# Mutating a Nanobody Against a Cadherin Domain-Containing Protein

The target is a cadherin domain-containing protein from an Oscillospiraceae bacterium.

Target sequence: MNENISPPPETGTGYLVVQVTTANNAIPLANAAVTIRESDGGTVLYELRSGPDGRTDRVGLSAPPRSLSMSPSENRPYALYNIEVRLSDYENAFYQNVPVFDGITAIQQANLRPTPENGSPGDFTLNDGQQFEGEEPKLWRG

Starting nanobody, numbered sequentially along the chain: DVQLVESGGGLVQPGGSLRLSCAASESISKIAITAWYRQGPGEQRELVAVIAGSDFTAYADSVKGRFTISRDNAKNMVYLLMSNLRPEDTAVYYCNRLGDEPWGQGTQVTVSS

Predicted structure:
Amino acid sequence: MNENISPPPETGTGYLVVQVTTANNAIPLANAAVTIRESDGGTVLYELRSGPDGRTDRVGLSAPPRSLSMSPSENRPYALYNIEVRLSDYENAFYQNVPVFDGITAIQQANLRPTPENGSPGDFTLNDGQQFEGEEPKLWRG
Amino acid sequence: DVQLVESGGGLVQPGGSLRLSCAASESISKIAITAWYRQGPGEQRELVAVIAGSDFTAYADSVKGRFTISRDNAKNMVYLLMSNLRPEDTAVYYCNRLGDEPWGQGTQVTVSS
């Protein structure tokens, strides 16, 4: 049952959609500018706009082959990207280290907060986007 | 070592729903990425869904729109809600820290009329 087994490809491709909303994800926001960069912060890979449903087009991004997620390895089975989301009258949002996996469509939720009328965001921090709430996992044995 | 234990599998008819649970031995909030995998009969284990924090989810195309991954930090749980189940969803489902060994025993889901 495995007649087409071949070596895994050297690189894979994952996909990313950014969903831009406000009001605790209840209201989609159109025409938000979305910038996707390599995790090193330098190379811009995509400049996108959210549509009427708040979603960007789905884009392809390089990722390690999915075979790495099935065995012990020191290599990560995902690649990391940074996302910036901007829309007038809303605070900018930044998401660092967004993981993208071979053959998987990732959805990054970006719930924007309106800019305060007096321009003083005191109690509100911009969505500084931390996708990991703990340590990044090691991808070999635990 | 953090241990993740799967439960909630069972026999279900096509079109039905089932919620799988993943219980962590330590605070789930300390786990950066939690994933559900599945392995059908005679098939390779495949990544099905990923959650990182509360704002990031990812899904295989074969389950997108039908499956929802979520986490509850207070209960130390990760869930996979499966809706509109199909016979091809029959598999042993595993909850894992993204490829961390050893794998758990998994929980069997069987979709059969």
């Amino acid at each position: 049952m495995n007649e087409n087994i071949s070596p895994p490809p050297e690189t894979g491709t994952g996909y990313l959609v950014v969903q831009v909303t406000t009001a605790n994800n209840a209201i989609p926001l159109a025409n938000a500018a979305v910038t996707i960069r390599e995790s090193d912060g330098g190379t811009v890979l995509y400049e996108l706009r959210s549509g009427p449903d708040g979603r960007t087009d789905r884009v392809g991004l390089s990722a390690p082959p999915r075979s790495l997620s099935m065995s012990p390895s020191e290599n990560r089975p995902y690649a990391l990207y940074n996302i910036e989301v901007r829309l007038s009258d809303y605070e900018n949002a930044f998401y660092q280290n967004v993981p993208v996996f071979d053959g998987i469509t990732a959805i990054q939720q970006a719930n924007l907060r309106p800019t305060p009328e007096n321009g003083s965001p005191g109690d509100f921090t911009l969505n500084d986007g931390q996708q990991f709430e703990g340590e990044e996992p090691k991808l070999w044995r635990g | 070592d953090v241990q993740l234990v799967e439960s909630g599998g069972g026999l279900v008819q096509p079109g039905g729903s089932l919620r799988l649970s993943c219980a962590a031995s330590e605070s789930i909030s300390k786990i950066a990425i939690t994933a559900w995998y599945r392995q059908g009969p005679g098939e390779q284990r495949e990544l099905v869904a990923v959650i990182a924090g509360s704002d990031f989810t990812a899904y295989a195309d074969s389950v997108k729109g039908r499956f929802t991954i979520s986490r509850d930090n207070a209960k130390n749980m990760v869930y996979l809600l499966m809706s509109n189940l199909r016979p091809e969803d029959t598999a042993v489902y595993y909850c894992n820290r993204l490829g961390d060994e050893p794998w758990g025993q998994g929980t069997q889901v069987t979709v059969s009329s």

All structures and binding outcomes here come from computation, not experiment.

## Step 1: I33M and F56T

The binder's I33, in CDR1, becomes methionine, and F56, in CDR2, becomes threonine. Neither has assignable contacts, because the starting design cannot be placed reliably on the target. The pair is predicted to hurt binding. Placement stays uncertain, so no contact explains the loss.

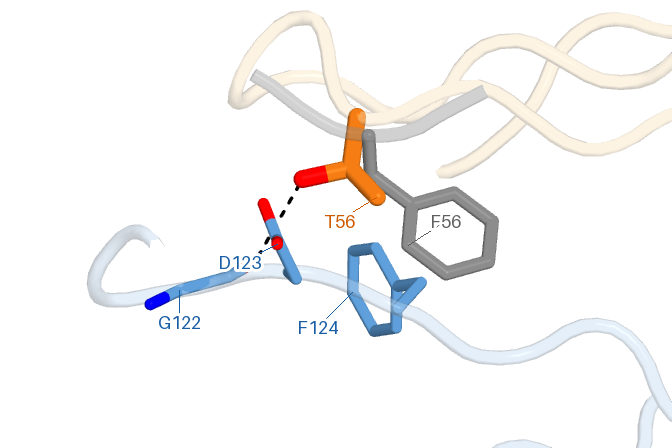
F56T near target G122, D123 and F124, with the old binder overlaid on the new pose (old side chain gray, new orange, target residues blue). In every panel, a dashed line is a polar contact in that particular model; the description keeps to bonds found in a majority of the models.

## Step 2: A52S and F56Q

Two nonpolar CDR2 residues, both without known partners, become polar. Compared with the running best, still the starting design, this binder shows a predicted loss of affinity. It too lacks a dependable pose to interpret.

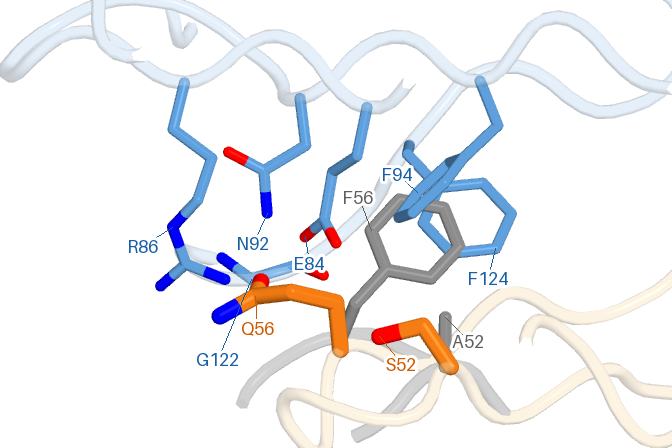
F56Q and A52S near target E84, R86, N92, F94 and F124, with the old binder overlaid on the new pose.

## Step 3: G53L

Leucine replaces a flexible CDR2 glycine whose contacts are unknown. Carrying G53L, the binder is expected to attach less firmly. No clear binding mode emerges to suggest why.

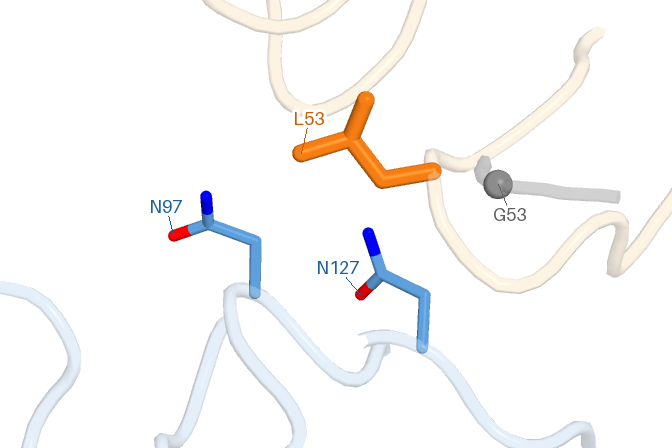
G53L near target N97 and N127, with the old binder overlaid on the new pose.

## Step 4: T57E

CDR2's T57, also without an established partner, becomes a longer, negatively charged glutamate. The mutation greatly helps predicted binding and gives the new running best.

A credible pose now appears, with the backbone of binder E57 hydrogen-bonded to that of I107, in a target strand. Threonine has the same backbone groups, so this bond alone does not explain the preference. Glutamate may favor a CDR2 conformation suited to strand pairing.

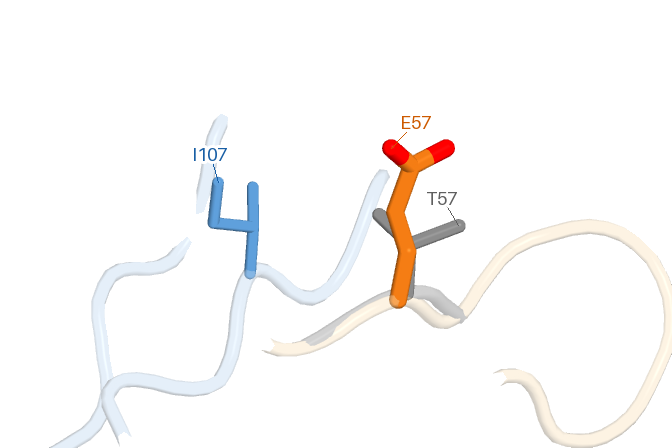
T57E beside target I107.

## Step 5: I33W, V50I, L98Y and E101K

Binder I33, V50 and CDR3's L98 converge on target F101, with I33 and L98 also meeting target Y78. All three grow, while binder E101, against target P72, reverses its charge. Relative to the running best, computed affinity falls sharply. The pose becomes unreliable, perhaps through crowding around target F101, though no single mutation can be blamed.

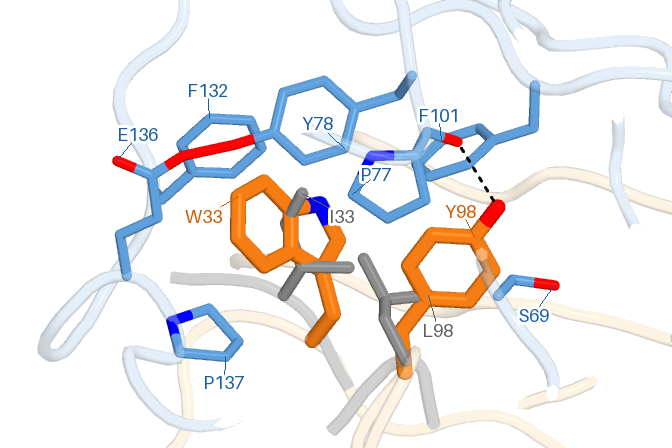
I33W and L98Y among target P77, Y78, F101 and F132.

## Step 6: A32H, A58M, L98Q and G99D

Binder A32 in CDR1 rests against target F132 and P137, and A58 in CDR2 against target A106. In CDR3, L98 covers target P77, Y78 and F101, while G99 shares a backbone hydrogen bond with target S69. With all four replaced, the binder is expected to hold less firmly.

It adopts a different pose, in which H32 hydrogen-bonds to target Q96, N127 and Q130, and M58 reaches target P77, F101 and W140. Q98 retains only target Y78, and D99 loses the backbone bond. The new contacts apparently fail to repay those surrendered.

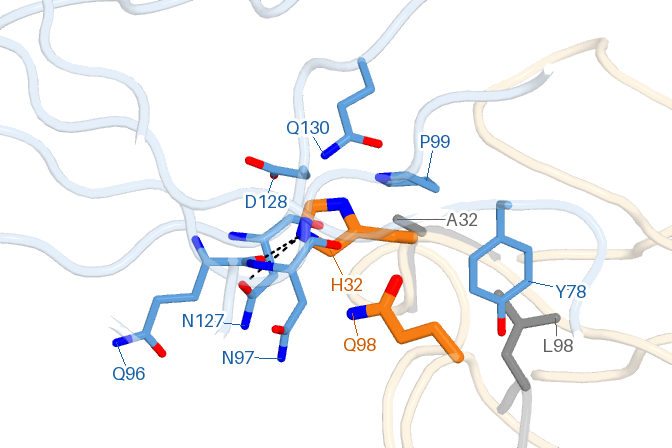
A32H and L98Q near target Y78, Q96, N127 and Q130, with the old binder overlaid on the new pose.

## Step 7: R97L

Leucine replaces a CDR3 arginine that only grazes target K138. The change severely hurts modelled binding and leaves the placement uncertain. So faint a contact does not explain the loss; arginine may instead support the loop's shape.

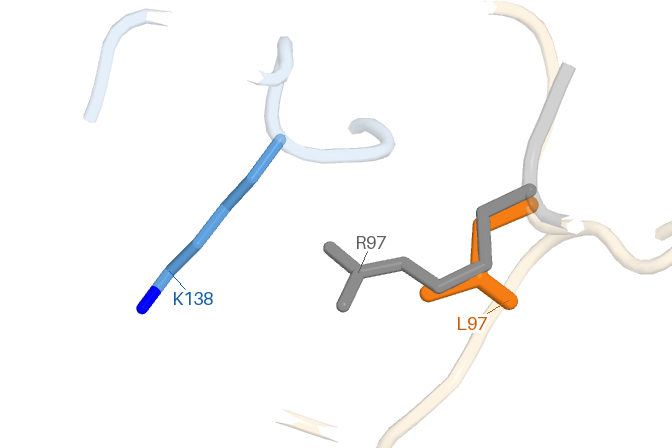
R97L near target K138, with the variant overlaid on the earlier pose.

## Step 8: F56T and G99N

Binder F56 lies across target V98, P99 and A106, while G99 bonds to the backbone of target S69. Against the running best, the double mutant shows a large predicted loss of affinity. It has no settled pose. Threonine may cover the nonpolar patch poorly and asparagine may distort CDR3, but this step cannot separate the effects.

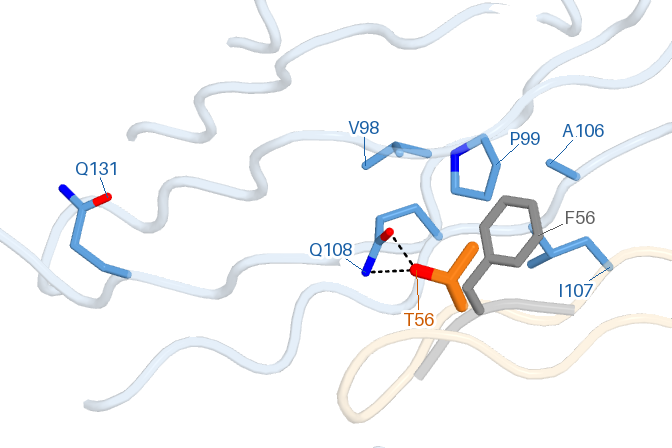
F56T near target V98, P99, A106 and Q108.

## Step 9: L98F

An aromatic ring replaces the CDR3 leucine that touches target P77, Y78 and F101. Carrying L98F, the binder is expected to attach far less firmly. Its position is no longer well defined, suggesting that the ring fits poorly with the rest of the binder as it stands.

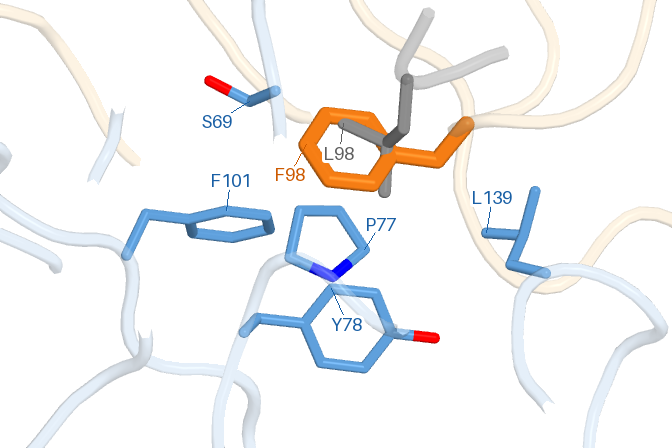
L98F among target S69, P77, Y78, F101 and L139.

## Step 10: A32N and I33M

In CDR1, A32 touches target F132 and P137, and I33 touches target Y78, P99, F101 and F132. Mutating both helps predicted binding, and the pair joins T57E in the running best.

N32 finds no lasting partner, M33 keeps target P99 and F101, and the binder's framework Y37 loses its hold on target S69 and M70. These reduced contacts do not explain the gain. Flexible methionine may fit more easily, but its contribution is not isolated.

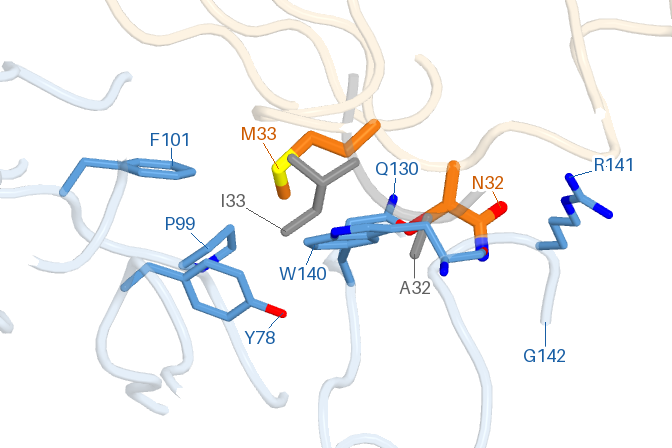
I33M and A32N with target Y78, P99, F101, Q130 and W140.

## Step 11: D55N, F56L, A58G and L98F

In CDR2, D55 bonds through its backbone to target Q108 and Q109 but lies near the like-charged target D128. Binder F56 covers target V98, P99 and A106, A58 meets target A106, and L98 meets target P77, Y78 and F101. Compared with the running best, the variant gains computed affinity, and all four mutations are carried forward.

The pose shifts. N55 keeps the backbone bonds without the charge conflict, L56 holds the same patch and adds target Q108, and G58 skims the surface. F98 rests on target S69 and F101. Binder Y37 regains its contacts, although framework D61 loses a hydrogen bond to target T105.

Relief of repulsion may contribute. Since L98F alone is unfavorable in step 9, the CDR1 or CDR2 changes may be what accommodates the ring here.

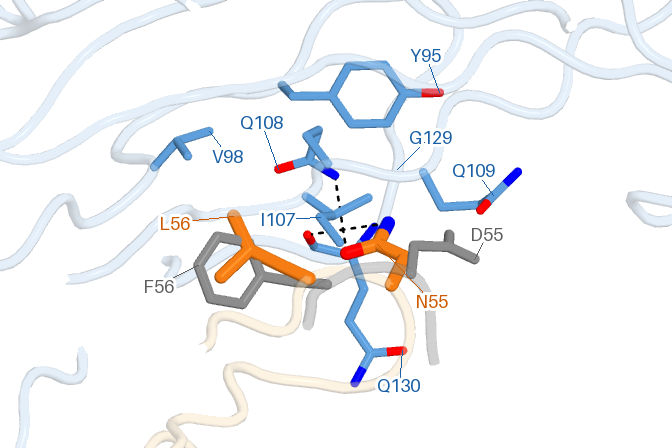
D55N and F56L near target Y95, V98, I107, Q108 and Q109.

## Step 12: G99N

Asparagine replaces the CDR3 glycine bonded to the backbone of target S69. This is predicted to hurt binding. N99 makes no persistent contact, binder Y37 also loses its bond to target S69, and binder Y59 leaves target I107. Although F98 gains target P77 and Y78, glycine's backbone freedom seems to matter more.

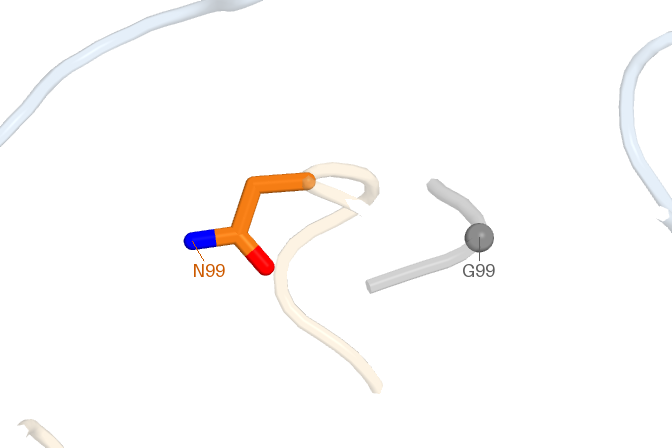
G99N with the old binder overlaid on the new pose and no target residue near enough to draw.

## Step 13: N32G

Binder N32, which in the running best now touches target F132 and E135, loses its side chain. The binder is expected to attach about as firmly, and N32 is retained. G32 has no regular partner and binder A52 slips off target P99, so these contacts appear to contribute little.

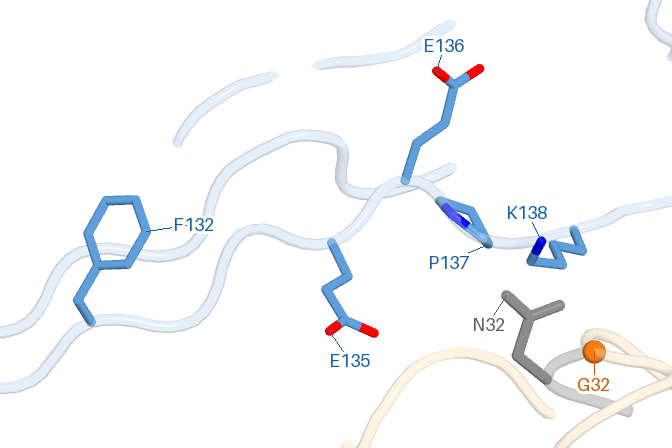
N32G near target F132 and E135 through K138.

## Step 14: S54D, L56A, G58N and G99D

In CDR2, S54 has no stable contact, L56 covers the patch around target V98, and G58 brushes target I104, T105 and A106. Binder G99 bonds to target S69. Against the running best, predicted affinity drops steeply, and the pose is unresolved. Losing G99 probably contributes, as in step 12, and alanine at 56 may leave the patch uncovered.

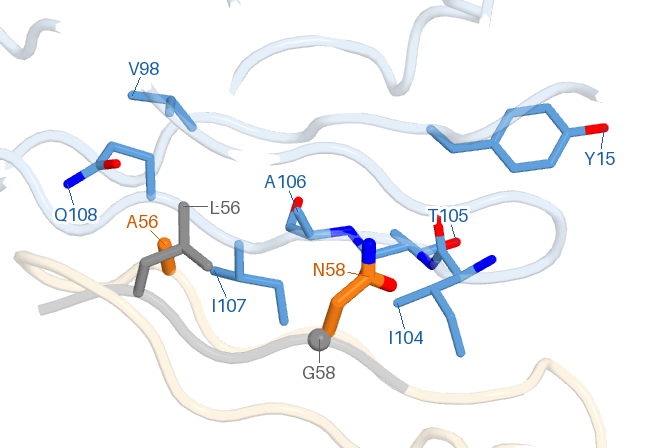
L56A and G58N near target V98 and I104 through Q108, with the variant overlaid on the earlier pose.

## Step 15: V50T, L56T, Y59S and F98L

Binder V50 and F98 touch target F101, and L56 covers the neighboring patch. Y59, in CDR2, lies against target I107 and pairs with the backbone of target T105. With these mutations, the binder is expected to hold far less firmly. No reliable pose remains, plausibly because so much nonpolar surface disappears at once.

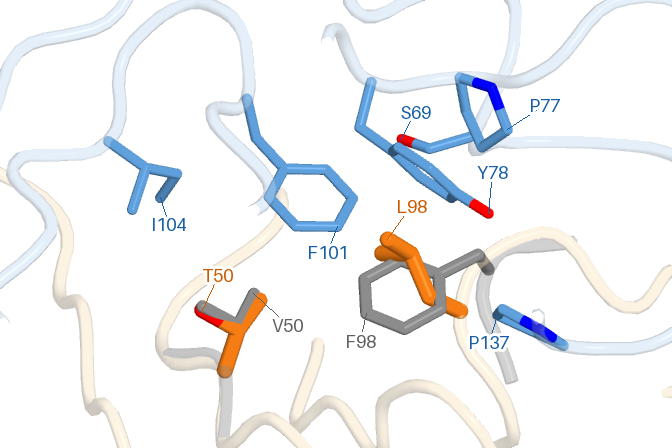
F98L and V50T near target S69, Y78, F101 and I104, with the variant overlaid on the earlier pose.

## Step 16: D100W and E101A

Two acidic CDR3 residues become nonpolar: D100, which has no consistent partner, and E101, which touches target P72. The pair hurts computed binding.

In a shifted pose, W100 only brushes target F132, E135 and P137, and A101 grazes target R141. Binder Y37 loses its bond to target S69 and contact with M70, while binder Y59 leaves target I107. The new contacts seem too meager to compensate.

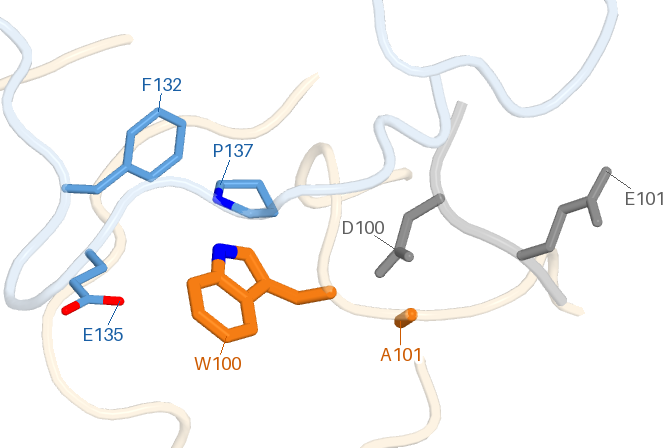
D100W and E101A near target F132, E135 and P137, with the old binder overlaid on the new pose.

## Step 17: A52T, G53R, L56Q and E57Q

Within CDR2, A52 touches target P99 and F132, G53 has no lasting contact, L56 covers its nonpolar patch, and E57 pairs with target I107. Relative to the running best, the variant shows a large loss of predicted affinity and cannot be placed reliably. Polarity at 56, added bulk or the loss of E57 could each contribute.

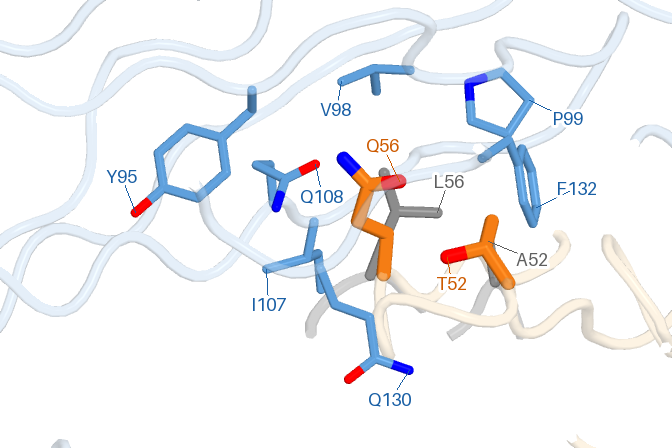
L56Q and A52T near target V98, P99, Q108 and F132, with the variant overlaid on the earlier pose.

## The design with A32N, I33M, D55N, F56L, T57E, A58G and L98F

The design from step 11 is the overall best, with a confidently modelled interface and far better predicted binding than the start.

Final sequence: DVQLVESGGGLVQPGGSLRLSCAASESISKINMTAWYRQGPGEQRELVAVIAGSNLEGYADSVKGRFTISRDNAKNMVYLLMSNLRPEDTAVYYCNRFGDEPWGQGTQVTVSS

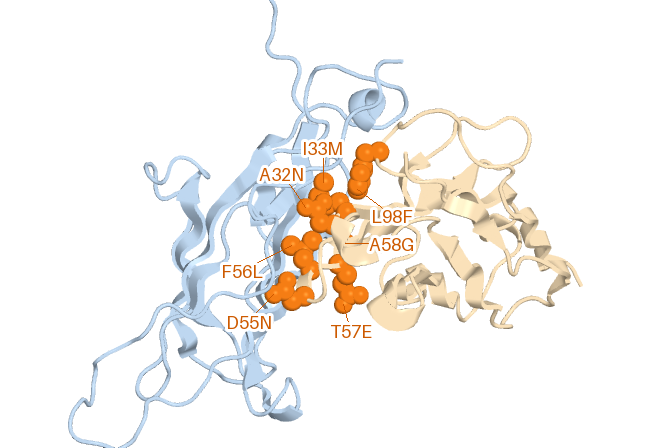
The final complex, with the target pale blue, the binder pale orange and the mutated side chains as orange spheres.

## What the target wants from a binder

The predictions favor a CDR2 whose backbone at 55, 57 and 59 pairs with target Q109, I107 and T105. Glutamate at 57 provides the only gain traced to a single mutation. Neutral asparagine at 55 appears suitable, though it is tested only in combination.

They also favor nonpolar side chains around target V98, P99 and F101, supplied by binder M33, L47, V50, L56 and F98. Leucine or phenylalanine can serve at 56, while the choice between them at 98 appears to depend on the surrounding design. Glycine at 99 and framework Y37 secure the backbone of target S69, and binder D61 forms a salt bridge with target R58. Binder position 32 can do without a side chain.

The predictions disfavor replacing binder G99 or exchanging R97 for leucine. Every variant with a small or polar residue at 56 also fares worse, as does the one lacking both acidic CDR3 residues, although those results all come from combined mutations.